The target is a response regulatory domain-containing protein from Bacteria candidate phyla.

Target sequence: MPTGDGKGRRILVVDDEADIVNLLVEILTREGHQADTAPNGAAALTLVEGREYDLILCDLRMPVLDGPGFYRELQQRRPELVRRLVFITGDALSSSMAAFLSEAARPRLPKPFSVPEIREIVARALSEGQAEPS

Starting nanobody, numbered sequentially along its chain: EVQLVESGGGVVQPGGSLRLSCVASRINFEDYFMAWYRQTPGNQRDWLATILDDEYISYADSVKGRFTVSRDNAKNTVYLQMNSLRPEDTALYYCRDTNGRYWGQGTLVTVSS

The predicted pose of the binder on its target:
Amino acid sequence: MPTGDGKGRRILVVDDEADIVNLLVEILTREGHQADTAPNGAAALTLVEGREYDLILCDLRMPVLDGPGFYRELQQRRPELVRRLVFITGDALSSSMAAFLSEAARPRLPKPFSVPEIREIVARALSEGQAEPS
Amino acid sequence: EVQLVESGGGVVQPGGSLRLSCVASRINFEDYFMAWYRQTPGNQRDWLATILDDEYISYADSVKGRFTVSRDNAKNTVYLQMNSLRPEDTALYYCRDTNGRYWGQGTLVTVSS
């Protein structure tokens, strides 16, 4: 699954804000990808049990199960998916959220984001998640 | 820091029309999705419409066919044309760039006979 081949990927968008989800899905679709959506971490866990995802874009603050909670469940249930996780972060982070992000060491897409920023982080994350030949 | 200033609200009769404007102080305004919301007292803000460009414009079912969103990137402005207004459209209307944290004062639309 090399990068740059034009082959569409399947991406999971996990965010409780419908307008944000719709923006991300639009840009992912323009880039040739398929997108599934979940409004929180619990719904996302159900989806990853039934389908393989090349990338997961996950918000930090969500009802029911938040980003850190989803991350910890993934570590236990589907540890191979952790490397495919990118967090969507707010303007200001609490010290606990900043510590979590440092510990998880996953790429971040800060809000508010522009179209070029979405394109760049998705392309980079898909390249890294596919484990480049060396 | 981003500022968003809504204007154009007022009092209209049912069936009437209003055009709202929102001026944004954002560098590279054209790279951001812009959206309109409305809020009644005691409730969360309801999403109405989102626009990026000519190829992406989306509406909530409650306003589809009656409201039209547009933008003028040279003026850093997004518009909401509201037609066939109903009493249930009475609300404070806000614009917002993609998930920005700040909400302005909004512009009040009152639809009553």
């Amino acid at each position: 699954m090399p990068t740059g081949d034009g082959k569409g990927r399947r991406i999971l968008v996990v965010d409780d804000e419908a307008d944000i989800v719709n923006l991300l899905v639009e840009i992912l679709t323009r880039e040739g990808h398929q997108a599934d959506t979940a409004p929180n971490g619990a719904a996302a866990l159900t989806l990853v049990e039934g389908r393989e995802y090349d990338l997961i874009l996950c918000d930090l603050r969500m009802p029911v199960l938040d980003g850190p909670g989803f991350y910890r469940e993934l570590q236990q249930r589907r540890p191979e998916l952790v490397r495919r996780l990118v967090f969507i972060t707010g303007d200001a982070l609490s010290s606990s959220m900043a510590a979590f992000l440092s510990e998880a060491a996953r790429p971040r897409l800060p809000k508010p984001f522009s179209v070029p920023e979405i394109r760049e982080i998705v392309a980079r994350a898909l390249s890294e998640g596919q484990a480049e030949p060396s | 820091e981003v500022q968003l200033v809504e204007s154009g609200g007022g009092v209209v009769q049912p069936g009437g029309s209003l055009r709202l404007s929102c001026v944004a102080s954002r560098i590279n305004f054209e790279d951001y999705f812009m959206a309109w919301y409305r809020q009644t007292p005691g409730n969360q803000r309801d999403w109405l419409a989102t626009i990026l460009d000519d190829e992406y414009i989306s509406y909530a079912d409650s306003v589809k066919g009656r409201f039209t969103v547009s933008r003028d990137n040279a003026k850093n402005t997004v518009y909401l044309q509201m037609n066939s207004l109903r009493p249930e459209d009475t609300a404070l209307y806000y614009c917002r760039d993609t998930n920005g944290r700040y909400w302005g004062q909004g512009t009040l639309v009152t639809v009553s006979s």

All structures and binding outcomes described here are computed predictions rather than measurements.

The first step is the replacement L52A in CDR2, which gives a far better predicted binder than the starting design. L52 rests against target V115, whereas the smaller A52 only grazes V115 and L23. The nanobody shifts on the target: binder D31 loses its backbone hydrogen bond with target V115 and its contact with P116, and binder Y32 leaves target F113. In exchange, binder F33, Y37 and W47 gain packing against target I118, D19 and N22, respectively. Removing bulk probably lets these aromatic residues settle against the target helices. This variant becomes the parent sequence, the best design so far and the basis for further replacements.

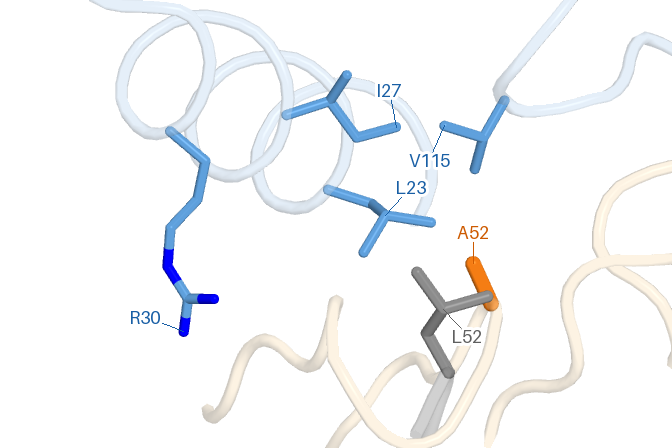
L52A is shown near target L23, I27, R30 and V115, with the old side chain gray, the new one orange and target residues blue. Throughout, dashed lines are the polar contacts of just the one model drawn; some don't hold up in repeat predictions, and the text doesn't count them.

With F33L in CDR1 and T50H in CDR2, the nanobody is predicted to be a far poorer binder than the parent sequence. Binder F33 contacts target L23, F113, S114, V115 and I118, while binder T50 touches target L23 and hydrogen-bonds to the backbone of D19. The variant cannot be placed reliably on the target. Loss of the aromatic ring or crowding by histidine could be responsible, but the two effects cannot be separated. Neither replacement is kept.

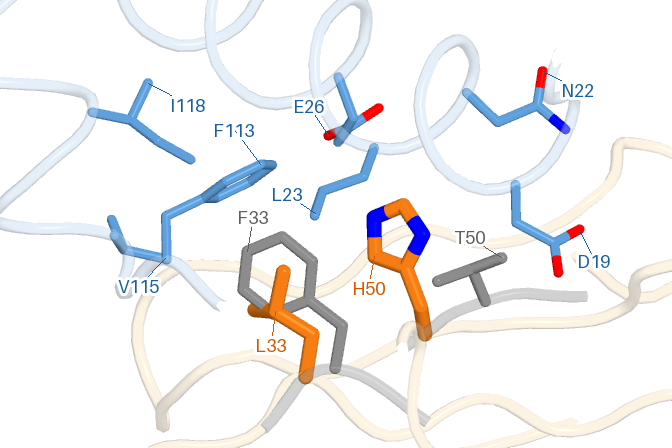
F33L and T50H are shown with target residues including D19, L23, F113, V115 and I118.

Between the parent sequence and the CDR3 variant carrying T98V and N99F, the better predicted binder is the variant. V98 keeps the threonine's contacts with target D19 and I20, with a methyl group in place of the hydroxyl. Binder N99 touches only target P112, whereas F99 spans I20 and the loop residues K111, P112 and F113. The broader nonpolar contact plausibly outweighs a lost salt bridge between binder R101 and target D91, although neither replacement can be credited alone. Both enter the parent sequence.

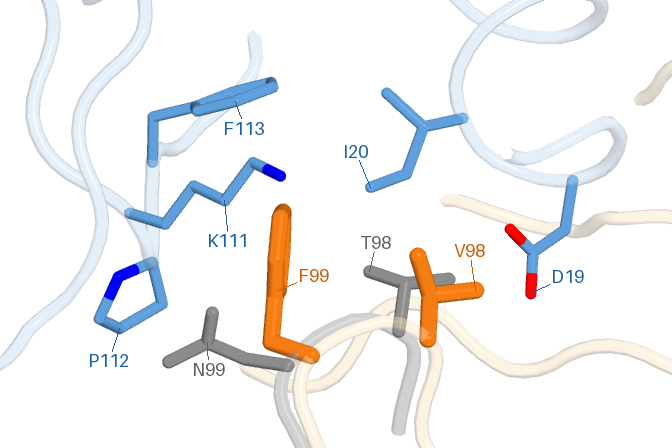
T98V and N99F are shown with target D19, I20, K111, P112 and F113.

The binder with F33W in CDR1 is predicted to outbind the parent sequence. Both rings contact target L23 and F113, but tryptophan exchanges S114 and V115 for three helical isoleucines, I20, I27 and I118. The larger indole appears to fill this hydrophobic patch more completely. Nearby, binder Y32 gains contact with target P112, binder S58 takes over from A52 against target L23, and binder F99 loses target I20. W33 is carried forward.

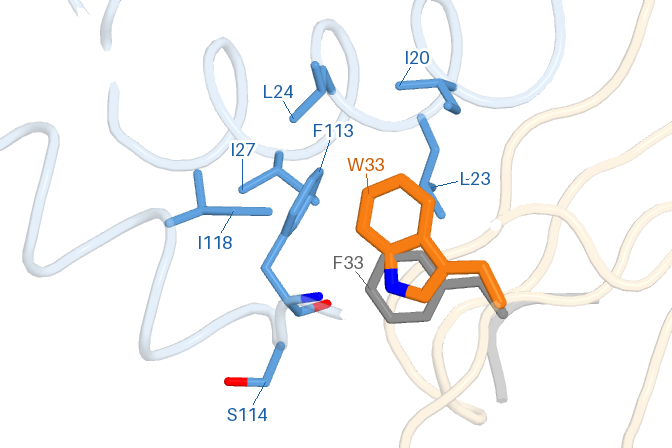
F33W is shown with target residues including I20, L23, I27, F113 and I118.

Taken alone, the W33V variant is expected to bind the target less tightly than the parent sequence. Of the hydrophobic target residues that W33 covers, valine reaches only L23, and binder T50 also loses its packing against target D19 and L23. Nonpolar character alone seems insufficient when the side chain is too short to span the patch. W33 stays.

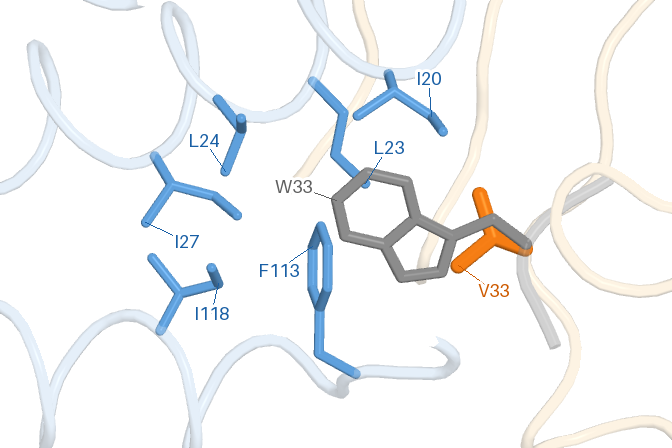
W33V is shown with target I20, L23, L24, I27, F113 and I118.

Once F99L is introduced in CDR3, binding is expected to fall sharply relative to the parent sequence. F99 lies along target K111, P112 and F113, and the leucine variant has no dependable bound model. A flat ring may suit the proline and phenylalanine of this target loop better than a branched aliphatic group does. F99 is retained.

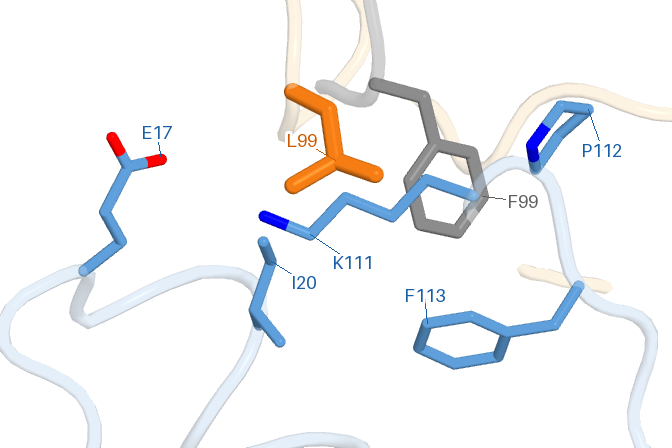
F99L, laid onto the parent sequence's pose, is shown with target E17, I20, K111, P112 and F113.

The next step pairs V98K with F99I in CDR3: a far worse predicted binder. K98 keeps the valine's contacts with target D19 and I20 and adds a salt bridge to D19. Binder I99 still touches target K111 and P112 and reaches D91, but it loses F113. Binder Y37 and T50 both lose packing against target D19, and T50 loses its hydrogen bond to that residue's backbone. The new charge pair apparently cannot offset these losses, and neither replacement is kept.

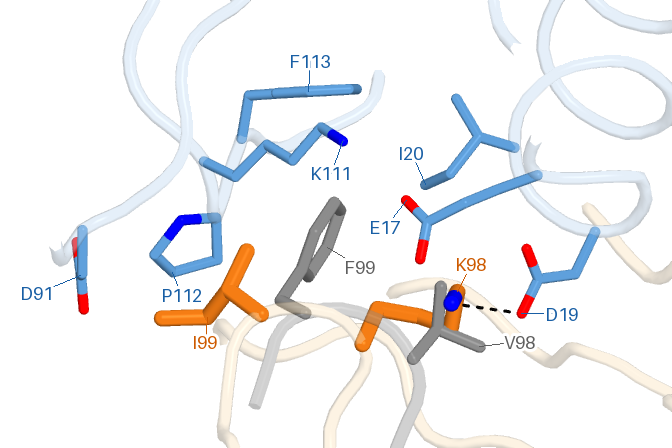
V98K and F99I are shown with target E17, D19, I20, D91, K111, P112 and F113.

V98K by itself makes the nanobody a poorer predicted binder than the parent sequence. Like valine, lysine contacts target D19 and I20, and it also forms salt bridges with E17 and D19. Binder W47 and T50 gain hydrogen bonds to target D19, but binder Y37 loses both its hydrogen bond and its packing there, and binder W33 loses target I27. Lysine seems to disturb an existing network despite its complementary charge. The milder decline suggests that F99I adds to the damage in the preceding step. V98 remains.

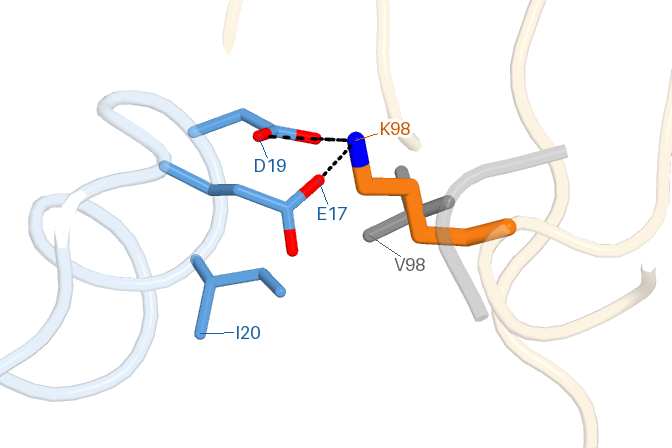
V98K is shown with target E17, D19 and I20.

Of the parent sequence and the variant with Y32F in CDR1 and V98I in CDR3, the parent sequence is by far the better predicted binder. Y32 touches target P112, whereas F32 makes no consistent contact. Binder I98 meets target D19 and I20 as valine does, yet binder R96 loses its salt bridge to target E17, and binder W47 and T50 lose packing against target A18 and D19, respectively. The extra bulk at position 98 may displace its neighbours, though this step does not isolate it. Both replacements are dropped.

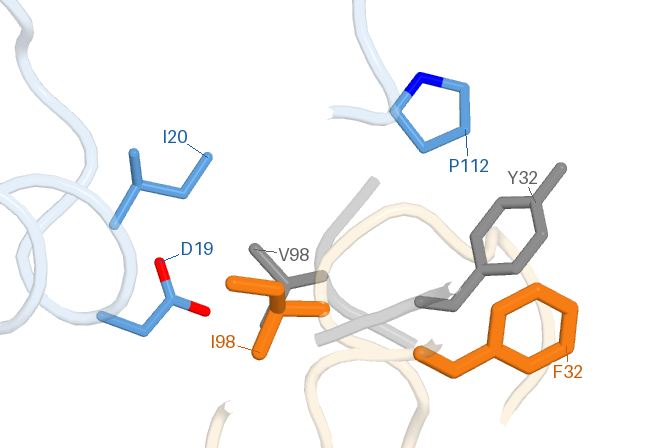
Y32F and V98I are shown with target D19, I20 and P112.

The binder with E55Q and S58F, both in CDR2, is predicted to underperform the parent sequence by a wide margin. E55 hydrogen-bonds through its backbone to target R30. Binder S58 fits against target N22 and L23 and hydrogen-bonds to the N22 backbone. No trustworthy pose emerges for the variant. Phenylalanine lacks the serine hydroxyl and may be too large to sit so close to the helix, but the lost charge at binder position 55 could also matter. The parent sequence is unchanged.

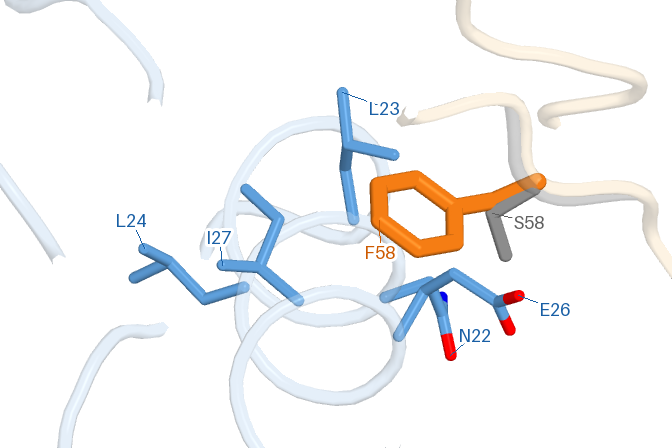
S58F, laid onto the parent sequence's pose, is shown with target N22, L23, L24, E26 and I27.

On its own, the CDR2 variant Y56P is expected to bind much less tightly than the parent sequence. Y56 lies against target I27, R30 and V115 and hydrogen-bonds to R119, while proline only brushes R30. Binder E55 also loses its hydrogen bond to target R30, and binder S58 its packing against target N22. Besides removing the ring and hydroxyl, proline may distort the local backbone. Y56 is kept.

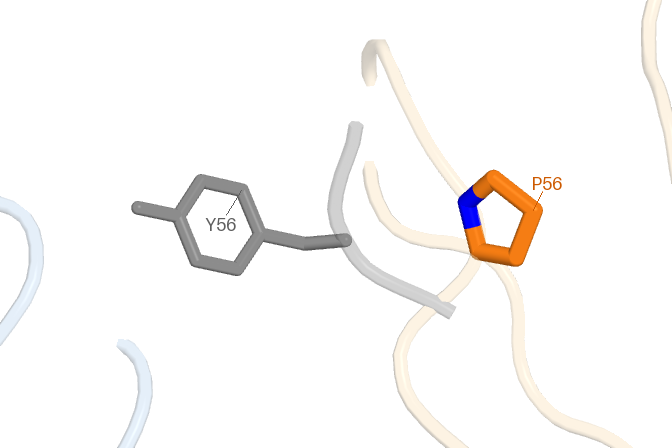
Y56P is shown with the old binder laid onto the new pose, with no target residue close enough to be drawn.

With Y56T at the same position, binding is expected to decrease greatly relative to the parent sequence. The variant has no reliable bound structure, so its contacts are unknown. Threonine offers a hydroxyl without proline's backbone constraint, but it is probably too short to cover target I27 and V115 or reach R119. Both results point to a need for the tyrosine's reach, and Y56 stays.

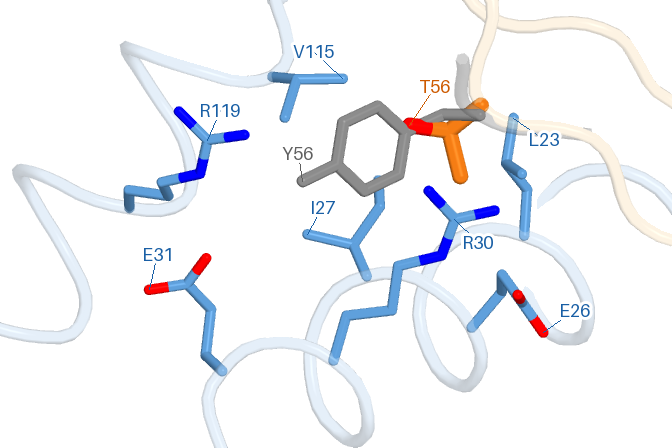
Y56T, laid onto the parent sequence's pose, is shown with target residues including I27, R30, V115 and R119.

The next step is Y32F alone in CDR1: essentially no change in predicted binding. F32 touches target P112 just as Y32 does, so the hydroxyl appears dispensable. This suggests that the earlier decline with Y32F and V98I arises from V98I or from the combination. The parent sequence keeps Y32.

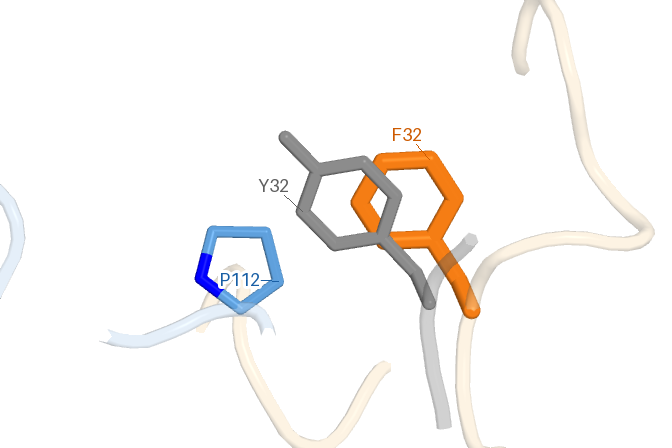
Y32F is shown with target P112.

A52M and Y56Q together in CDR2 give a far poorer predicted binder than the parent sequence. A52 only skims target L23 and V115, while binder Y56 engages target I27, R30, V115 and R119. The variant cannot be positioned with confidence. Methionine restores bulk where trimming leucine is favorable, and glutamine removes the aromatic ring, so either could contribute. Neither is carried forward.

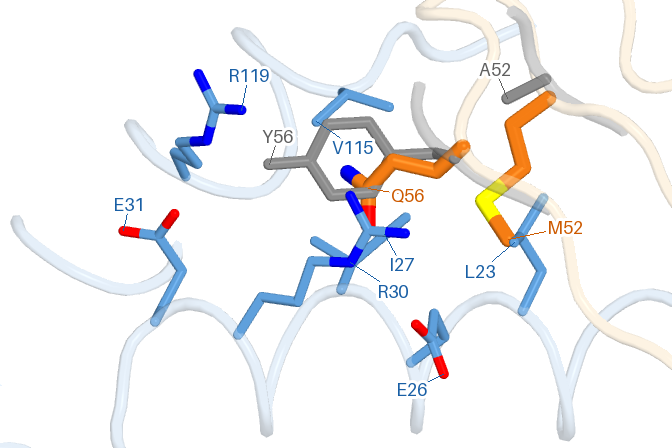
A52M and Y56Q, laid onto the parent sequence's pose, are shown with target residues including L23, I27, R30, V115 and R119.

Between the parent sequence and the CDR3 variant R96L, the predictions strongly favor the parent sequence as the better binder. R96 forms salt bridges with target E17 and D19. Leucine makes no stable contact with the target, and the nanobody adopts a different pose. The arginine probably anchors the binder at this acidic site, and it is retained.

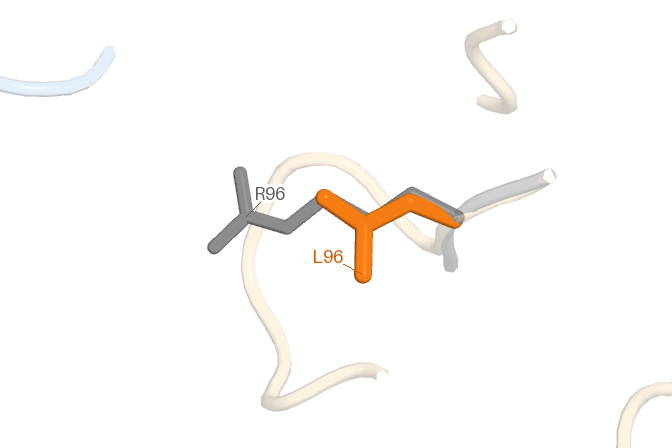
R96L is shown with the old binder laid onto the new pose, with no target residue near enough to be drawn.

The binder with W33Y in CDR1 is predicted to fall far short of the parent sequence. Tyrosine keeps target L23, touches S114 and hydrogen-bonds to the V115 backbone, but gives up I20, I27, F113 and I118. Binder Y32, T50 and S58 also lose packing. The hydroxyl may draw the ring toward a polar partner and away from the hydrophobic patch, so aromaticity alone does not seem to suffice. W33 remains.

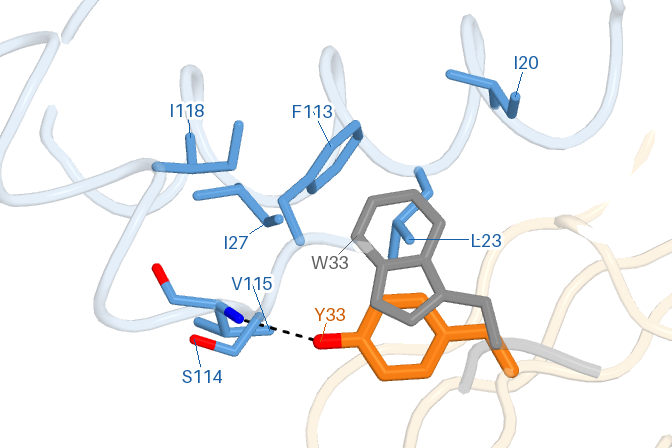
W33Y is shown with target I20, L23, I27, F113, S114, V115 and I118.

Taken alone, the CDR1 variant A35W is expected to bind far less tightly than the parent sequence. A35 sits against target D19, which binder Y37, W47, T50, R96 and V98 also contact. The variant yields no credible pose, plausibly because an indole cannot fit into this crowded site. The replacement is discarded.

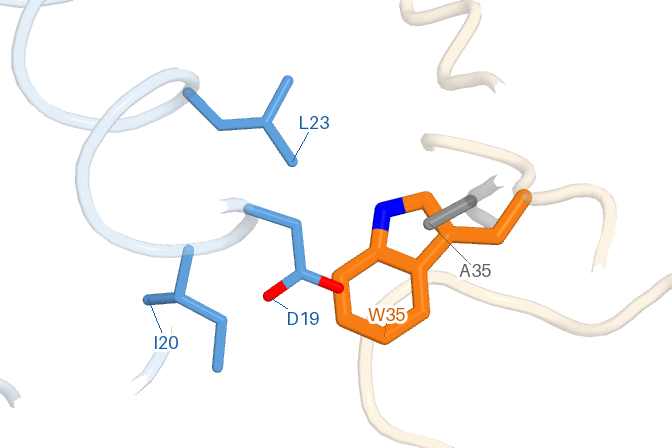
A35W is shown with target D19, I20 and L23.

When A35F is introduced instead, binding is expected to drop steeply relative to the parent sequence. The bound structure is again uncertain. Phenylalanine is smaller than tryptophan but still much larger than the methyl group that meets target D19, which supports the inference that space here is limited. A35 is kept.

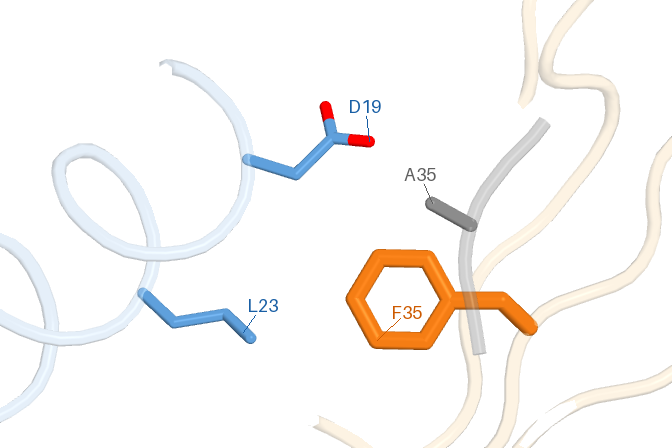
A35F is shown with target D19 and L23.

The best design overall carries F33W, L52A, T98V and N99F. It is predicted to bind far better than the starting nanobody, and its interface is modelled with confidence.

Final sequence: EVQLVESGGGVVQPGGSLRLSCVASRINFEDYWMAWYRQTPGNQRDWLATIADDEYISYADSVKGRFTVSRDNAKNTVYLQMNSLRPEDTALYYCRDVFGRYWGQGTLVTVSS

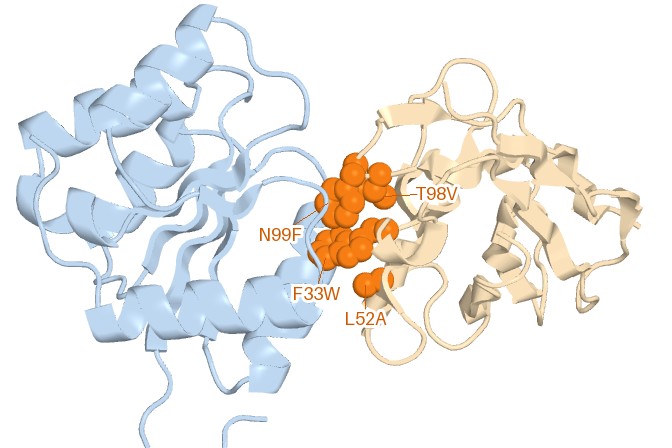
The whole final complex is shown with the target pale blue, the binder pale orange and the side chains that differ from the start as orange spheres.

Against this target, the predictions favor a binder with well-matched aromatic side chains at positions 33, 56 and 99. Tryptophan at 33 covers the hydrophobic patch of target I20, L23, I27, F113 and I118. Tyrosine at 56 lies across target I27, R30 and V115 and hydrogen-bonds to R119, and phenylalanine at 99 follows the target loop from K111 to F113. At the acidic site formed by target E17 and D19, the favored arrangement is arginine at binder position 96 and a compact valine at 98, with binder Y37 and T50 hydrogen-bonding to target D19. Alanine is preferred at binder positions 35 and 52, and a small polar residue may suit 58, while position 32 accepts tyrosine or phenylalanine.

The predictions disfavor added bulk at 35 and 52, and probably at 98, as well as smaller or nonaromatic side chains at 33, 56 and 99 and removal of the arginine at 96. They also disfavor a new salt bridge or hydrogen bond, as with lysine at 98 or tyrosine at 33, when it comes at the cost of established packing.